# Changing a minibinder against a DUF4276 family protein

Our target was a DUF4276 family protein from the Terrabacteria group.

Target sequence: MNVLIIPEDFSKDQYILKPIIEALFKYLGLESTKVKVRVCQDPRLAGYVEALKWERIEKIINRYKSKIDIFILCVDRDGNEPRKKILDNLEEQAANILGTDQLFVAENAWQEVEVWLLAGH

Starting binder: DLDEFFKFFEKVFKNHPKVGKLFKDFFEYMPEAVKKKPTLKSIAVAIRGVLRFLSFASIARKNKNDDELSEEDAKKLIDEVKQEFKKVQ

A model of the two together, with the target as the first chain:
């Protein structure tokens, strides 16, 4: 199973979100040899505004579509209700171009230092 | 390490014990829901649940004086994820 994290901030998502997702798979009982978690480096998004644009997300999905089973977009903000609706629309649009064996998840999450301690690093 | 995770969990919600219990029960629920139907969809729902938990934990840590709102939001978040699990099963 191949997972691609689409970063708003590559460095932050590589050191925060990737270890969290890997820890989740271990908690769910999924072996690390069967699951590969990667952070998208190319194309590189420049902040949350670009991360919310379907045109940018569609480009990334189409580039990695043949290789990735689950795409994860996590935007670093607190619970803004209008942003949740935008993210849900991105998920609907992604579902229209992904196969039945592929998924796109978009969520709004705070990634703070205390959360890094949860990742066990 | 699950022990360190639950210690962090208790630390984050020490001022919100009802919210803490809701999420503890939810984290015990998730592995069983995934095992029932171990598909990509079930795994994606589990990912969504963890991301929503992290967002809520950060907000709860900052909003000490908003206990009732935090509990209602926690219940809504958990129920939405549980409904997604039921939908994919």
């Amino acid at each position: 199973m191949n997972v691609l994290i689409i970063p708003e901030d590559f460095s932050k998502d590589q050191y925060i979100l990737k270890p969290i997702i890997e820890a989740l798979f271990k908690y769910l009982g999924l072996e690390s040899t069967k699951v590969k978690v990667r952070v998208c480096q190319d194309p590189r998004l420049a902040g949350y505004v670009e991360a919310l644009k379907w045109e940018r997300i569609e480009k990334i999905i189409n580039r990695y579509k043949s290789k990735i089973d689950i795409f994860i977009l996590c935007v670093d903000r607190d619970g803004n209700e209008p942003r949740k609706k935008i993210l849900d629309n991105l998920e609907e649009q992604a579902a229209n171009i992904l196969g039945t064996d592929q998924l796109f998840v978009a969520e709004n999450a705070w990634q703070e230092v205390e959360v890094w301690l949860l990742a066990g690093h | 390490d699950l022990d360190e995770f639950f210690k962090f969990f208790e630390k984050v919600f020490k001022n919100h014990p009802k919210v803490g219990k809701l999420f503890k029960d939810f984290f015990e629920y998730m592995p069983e829901a995934v095992k029932k139907k171990p598909t990509l969809k079930s795994i994606a729902v589990a990912i969504r649940g963890v991301l929503r938990f992290l967002s809520f934990a950060s907000i709860a840590r900052k909003n000490k004086n908003d206990d009732e709102l935090s509990e209602e939001d926690a219940k809504k978040l958990i129920d939405e994820v549980k409904q997604e699990f039921k939908k994919v099963q």

Every structure and binding outcome here was computed rather than measured.

## Helix 3 and its neighbours

We began with four binder changes: L2M, M30A, A46L and L51P. The computed result was weaker binding. L2 had rested on target Y27 and L51 on target E107, while M30 and A46 only grazed the target. The variant could not be placed reliably, so we had no new contacts to read. A proline inside helix 3 was a plausible culprit, since proline interrupts helical hydrogen bonding, but it was not tested alone.

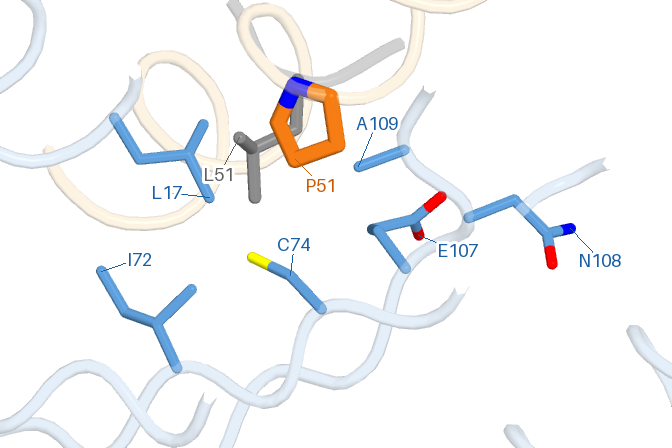
L51P is shown near target I72, C74 and E107, with the old side chain gray, the new one orange and target residues blue. Each close-up shows one of several predicted models, with close polar atoms joined by dashes; only those that persist from model to model count as bonds in the text.

Round two combined E28W, I43D, A44Y and R61H, and was predicted to be roughly affinity-neutral. Binder I43 had nestled among target M1, F25, L30 and I70, whereas aspartate kept only L30. Y44 reached beyond target L103 to I70 and Q102 and hydrogen-bonded to the D101 backbone. H61 traded salt bridges with target E112 and E114 for a hydrogen bond to W116, and W28 stayed peripheral. The binder also shifted, and gains may have offset losses.

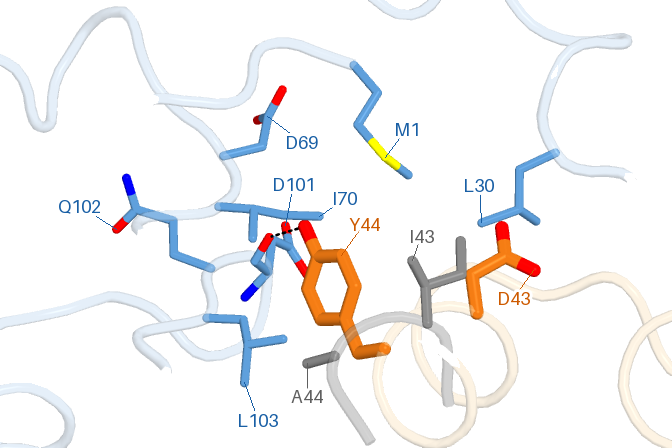
A44Y and I43D are shown with target M1, L30, I70, D101 and L103.

Given K41L, A46P, R52H and S55V, the next variant was expected to fall short of the current lead, still our starting design. Binder K41 had touched target L103, S55 had touched A109, and R52 had formed a salt bridge with E107. Again, no dependable complex emerged. Another proline in helix 3 was suspect, though losing that arginine could also have mattered.

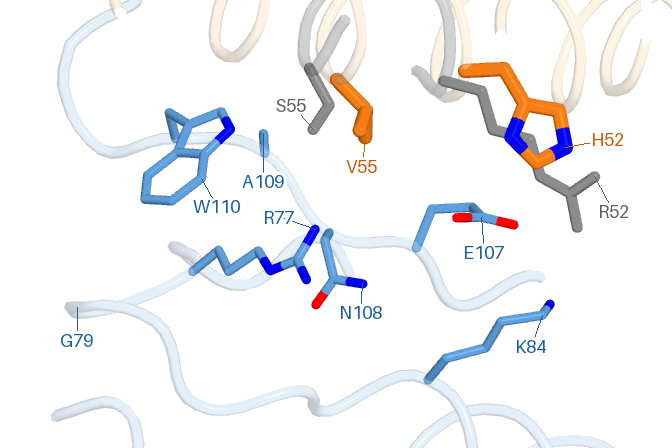
S55V and R52H are shown with target R77, K84, E107 and A109.

For L51R alone, the calculation gave essentially unaltered binding. The arginine kept leucine's contact with target E107, added W110 and hydrogen-bonded to the N108 backbone. The binder shifted and lost contacts elsewhere, including V34 against target L28, which may have cancelled the benefit.

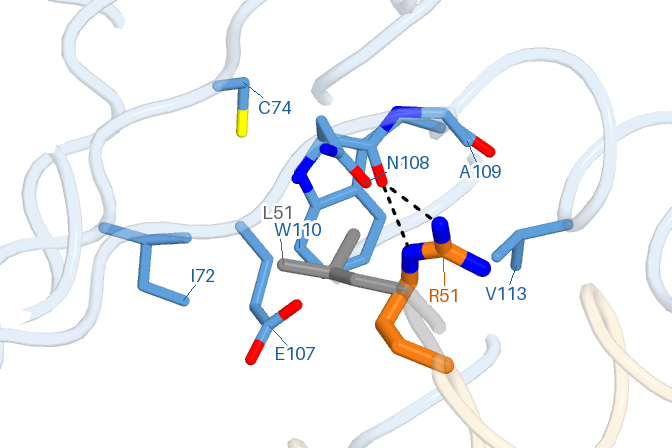
L51R is shown with target E107, N108 and W110.

R48D was predicted to reduce affinity. Binder R48 had formed salt bridges with target E91 and E107 and lain against V105. Aspartate gave those up and put a negative charge beside E107, and the binder moved. The natural inference was that this acidic patch preferred a positive partner.

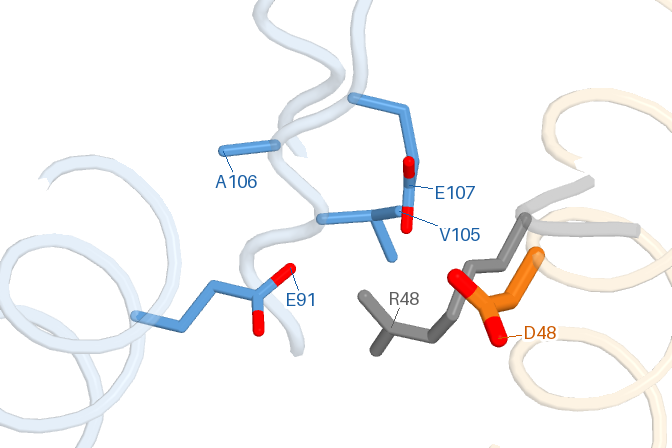
R48D is shown with target E91, V105 and E107.

With L40T, the variant was expected to surpass the current lead, and we carried it forward. Threonine touched the same target residues as leucine: M1, D69, I70 and D101. A smaller, more polar side chain might have suited a spot bordered by aspartates, but the contacts themselves did not explain the gain.

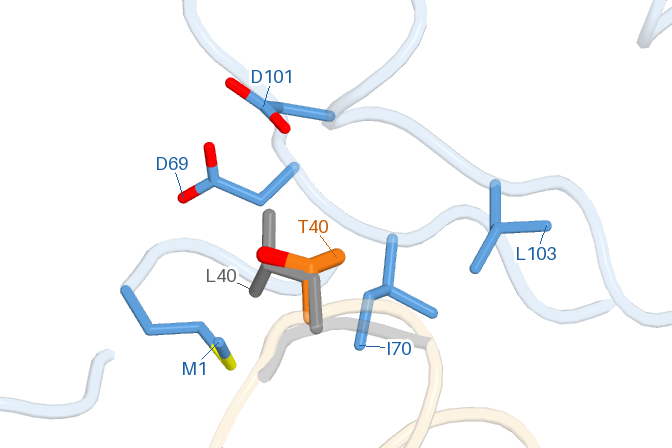
L40T is shown with target M1, D69, I70 and D101.

## Around target Y27 and L103

Next came P31R, in helix 2, for which tighter binding was computed. It joined T40 in the current lead. Arginine lay against target Y27 and L28, just as proline had. Nearby, binder F27 gained contact with target Y27, and binder E28 gained a backbone hydrogen bond to it. Replacing the rigid proline may have let this helix settle more snugly.

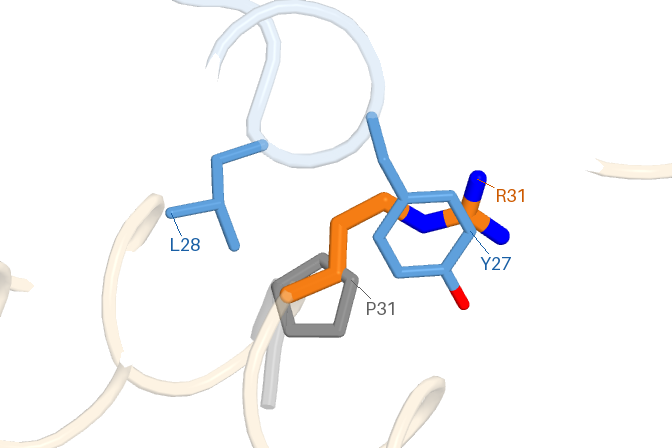
P31R is shown with target Y27 and L28.

L2F came out as affinity-neutral in the prediction, and we left it aside. Leucine and phenylalanine both leaned on target Y27, so the ring found no new partner.

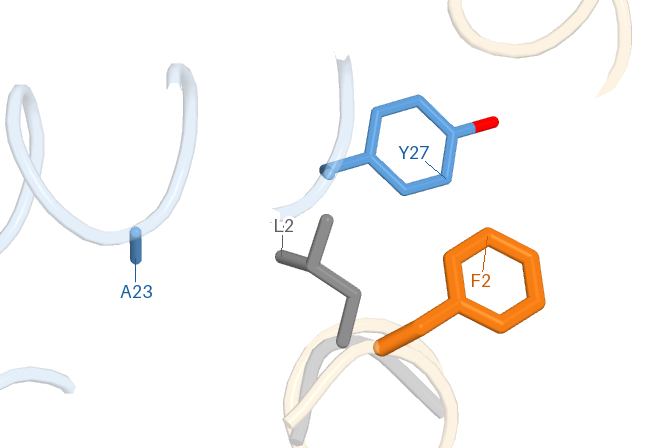
L2F is shown with target A23 and Y27.

Given A44M, the variant was expected to fall far short of the current lead. Binder A44 had sat against target I70 and L103, and methionine extended to D101 and Q102. Meanwhile, binder F27 and E28 lost their backbone hydrogen bonds to target Y27. So more local contact came with a cost elsewhere, perhaps because the binder sat differently.

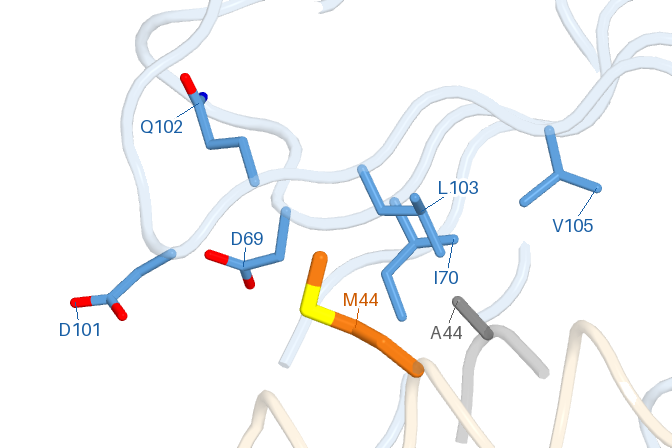
A44M is shown with target I70, D101, Q102 and L103.

## Helix 1 and the ends of the interface

Round ten brought together L2F, F8Y, K11Y and V50L. Computed binding was tighter, and all four entered the current lead. Binder F8 had only brushed target L117 and L118, while tyrosine settled against V115 and A119. V50 had touched target L24, and the longer leucine also reached I20 and I21, plausibly filling that hydrophobic surface better. F2 stayed on target Y27, and position 11 had no consistent partner before or after. Since L2F alone had been neutral, the contacts pointed toward Y8 and L50, though neither was isolated.

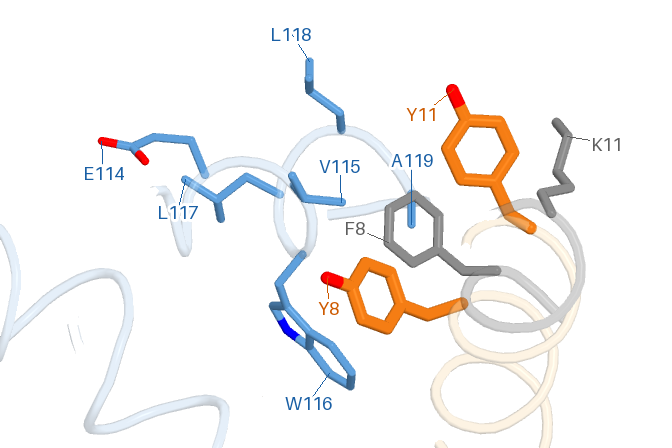
F8Y and K11Y are shown with target V115, L117, L118 and A119.

The combination of D1W, F27V, R31L and T40R was predicted to reduce affinity greatly. Binder W1 found target I20, A23 and W116, and R40 made a salt bridge with D69 but gave up I70, D101 and L103. In helix 2, V27 lost phenylalanine's hold on target L24 and Y27, and L31 kept Y27 but lost L28. The new contacts apparently could not cover these losses, though this round could not apportion blame.

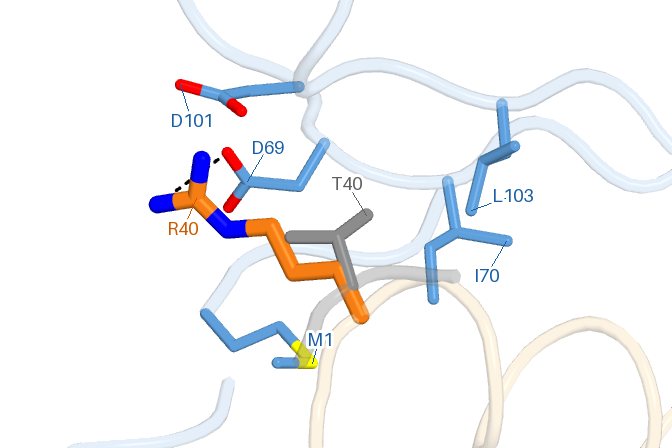
T40R is shown with target M1, D69, I70 and L103.

With D1E, the variant was expected to roughly equal the current lead. The binder's aspartate had skimmed target K26, and the longer glutamate made fuller contact. One touch at a loose chain end probably counted for little.

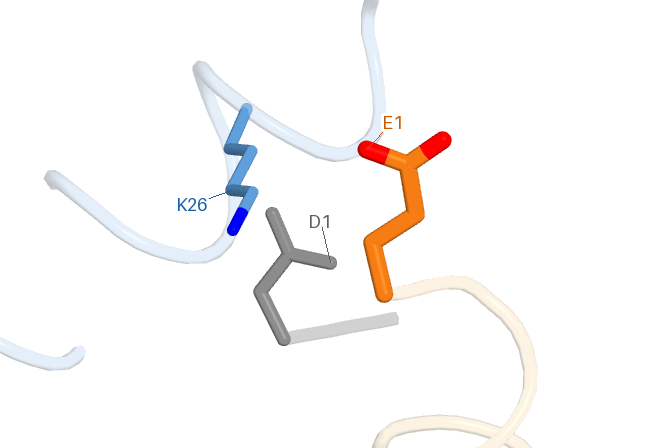
D1E is shown with target K26.

For A44F, computed binding was also about unchanged. The ring kept target I70 and L103 and added F104 and V105, while binder I43 lost target I70 and binder R48 lost some contact with E107. Bulk alone therefore could not explain the earlier methionine result. The ring did reach a different stretch of the target, which may have mattered.

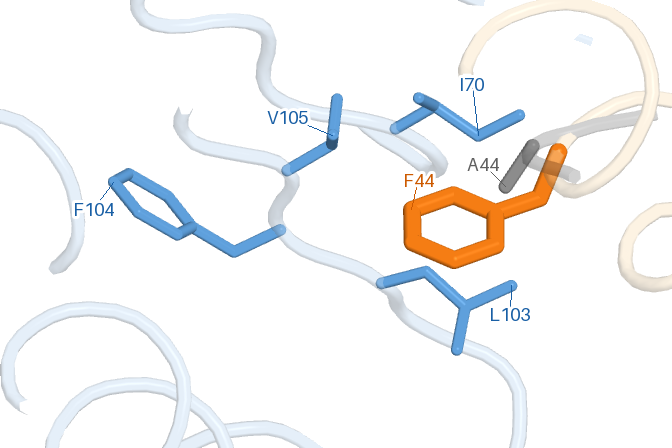
A44F is shown with target I70, L103, F104 and V105.

## Helix 2 and the far end of helix 3

R31W was predicted to be strongly affinity-reducing. Tryptophan retained target Y27 and L28, added L24 and hydrogen-bonded to the Y27 backbone. However, binder F27 lost target L24, L50 lost I21, and S55 lost its hydrogen bond to R77. The large ring may have displaced neighbours that were already well seated.

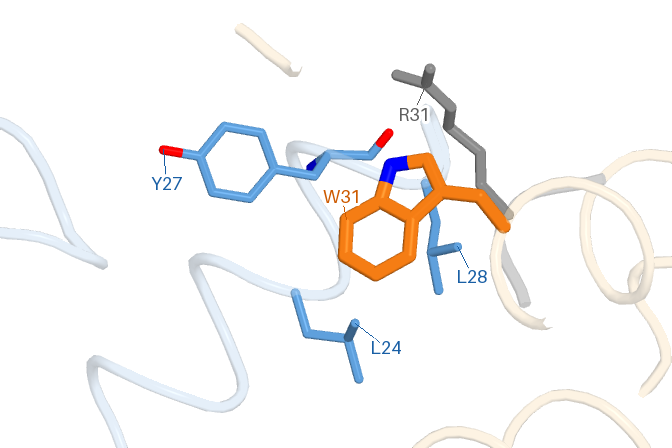
R31W is shown with target L24, Y27 and L28.

Given F27V on its own, the variant was expected to fall short of the current lead. Valine still touched target Y27, but lost L24 and the backbone hydrogen bond. Binder L50 and S55 again lost their partners I21 and R77. Valine was probably too short to span this site. The drop was smaller than in round eleven, suggesting that other changes had contributed there.

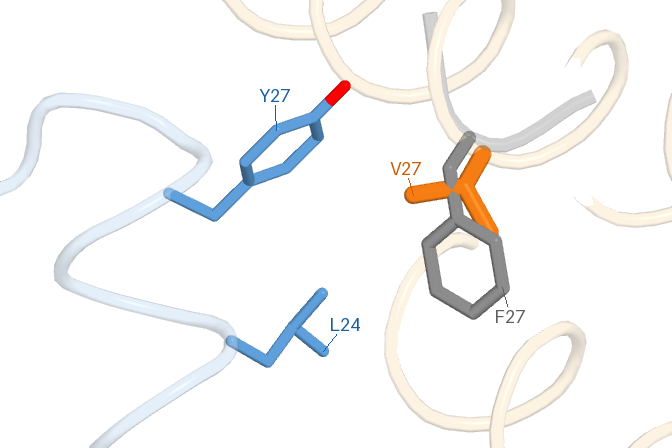
F27V is shown with target L24 and Y27.

For S58V, the calculation showed about the same binding. Binder S58 had no steady partner, and valine reached target W110. The hydrogen bond from binder S55 to target R77 disappeared, possibly evening the account.

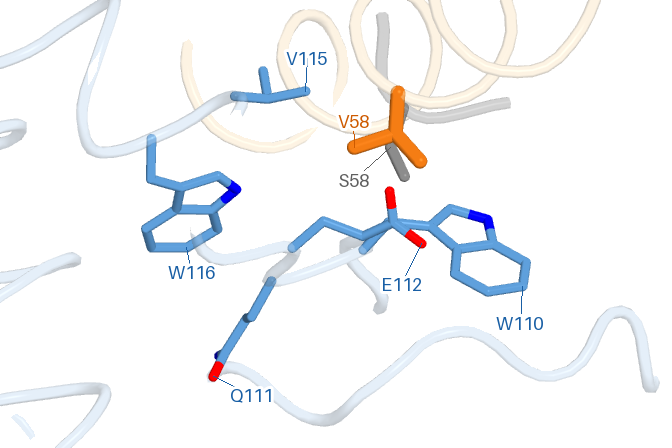
S58V is shown with target W110, E112 and V115.

## What this target wants

The best design was the one from round ten, carrying L2F, F8Y, K11Y, P31R, L40T and V50L. It was predicted to bind far better than the start, with a confidently modelled interface.

Final binder: DFDEFFKYFEYVFKNHPKVGKLFKDFFEYMREAVKKKPTTKSIAVAIRGLLRFLSFASIARKNKNDDELSEEDAKKLIDEVKQEFKKVQ

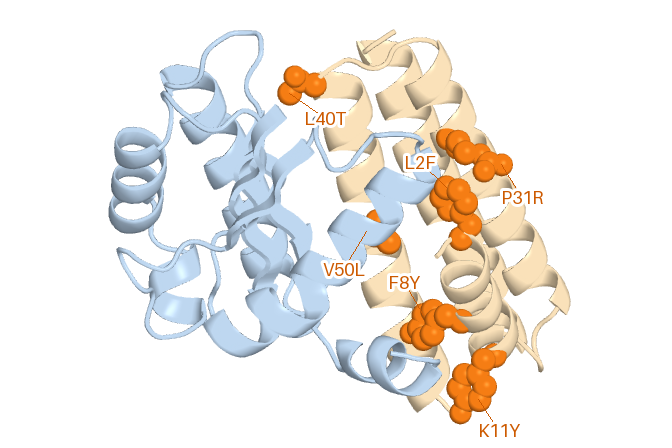
The whole final complex is shown with the target pale blue, the binder pale orange and side chains that differ from the start as orange spheres.

The predictions favored an unbroken helix 3 presenting hydrophobic side chains. Binder I43 and I47 covered the patch around target F25 and I70, although aspartate at 43 was tolerated in one combination, and L50 covered target I20, I21 and L24. Along the same helix, they favored positive charge facing the acidic patch, most clearly binder R48 against target E91 and E107, with R52 alongside. Threonine was preferred to leucine at binder position 40, and alanine sufficed at 44.

Around target L24, Y27 and L28, the predictions favored phenylalanine at binder position 27 and arginine at 31. In helix 1, Y8 against target V115 and A119 belonged to the favored combination, while the single changes at positions 1 and 2 made little difference.

The changes to avoid, by these predictions, were aspartate at binder position 48, methionine at 44, tryptophan at 31, valine at 27 and, probably, proline within helix 3. Extra contacts at one position were not enough when established ones were lost elsewhere.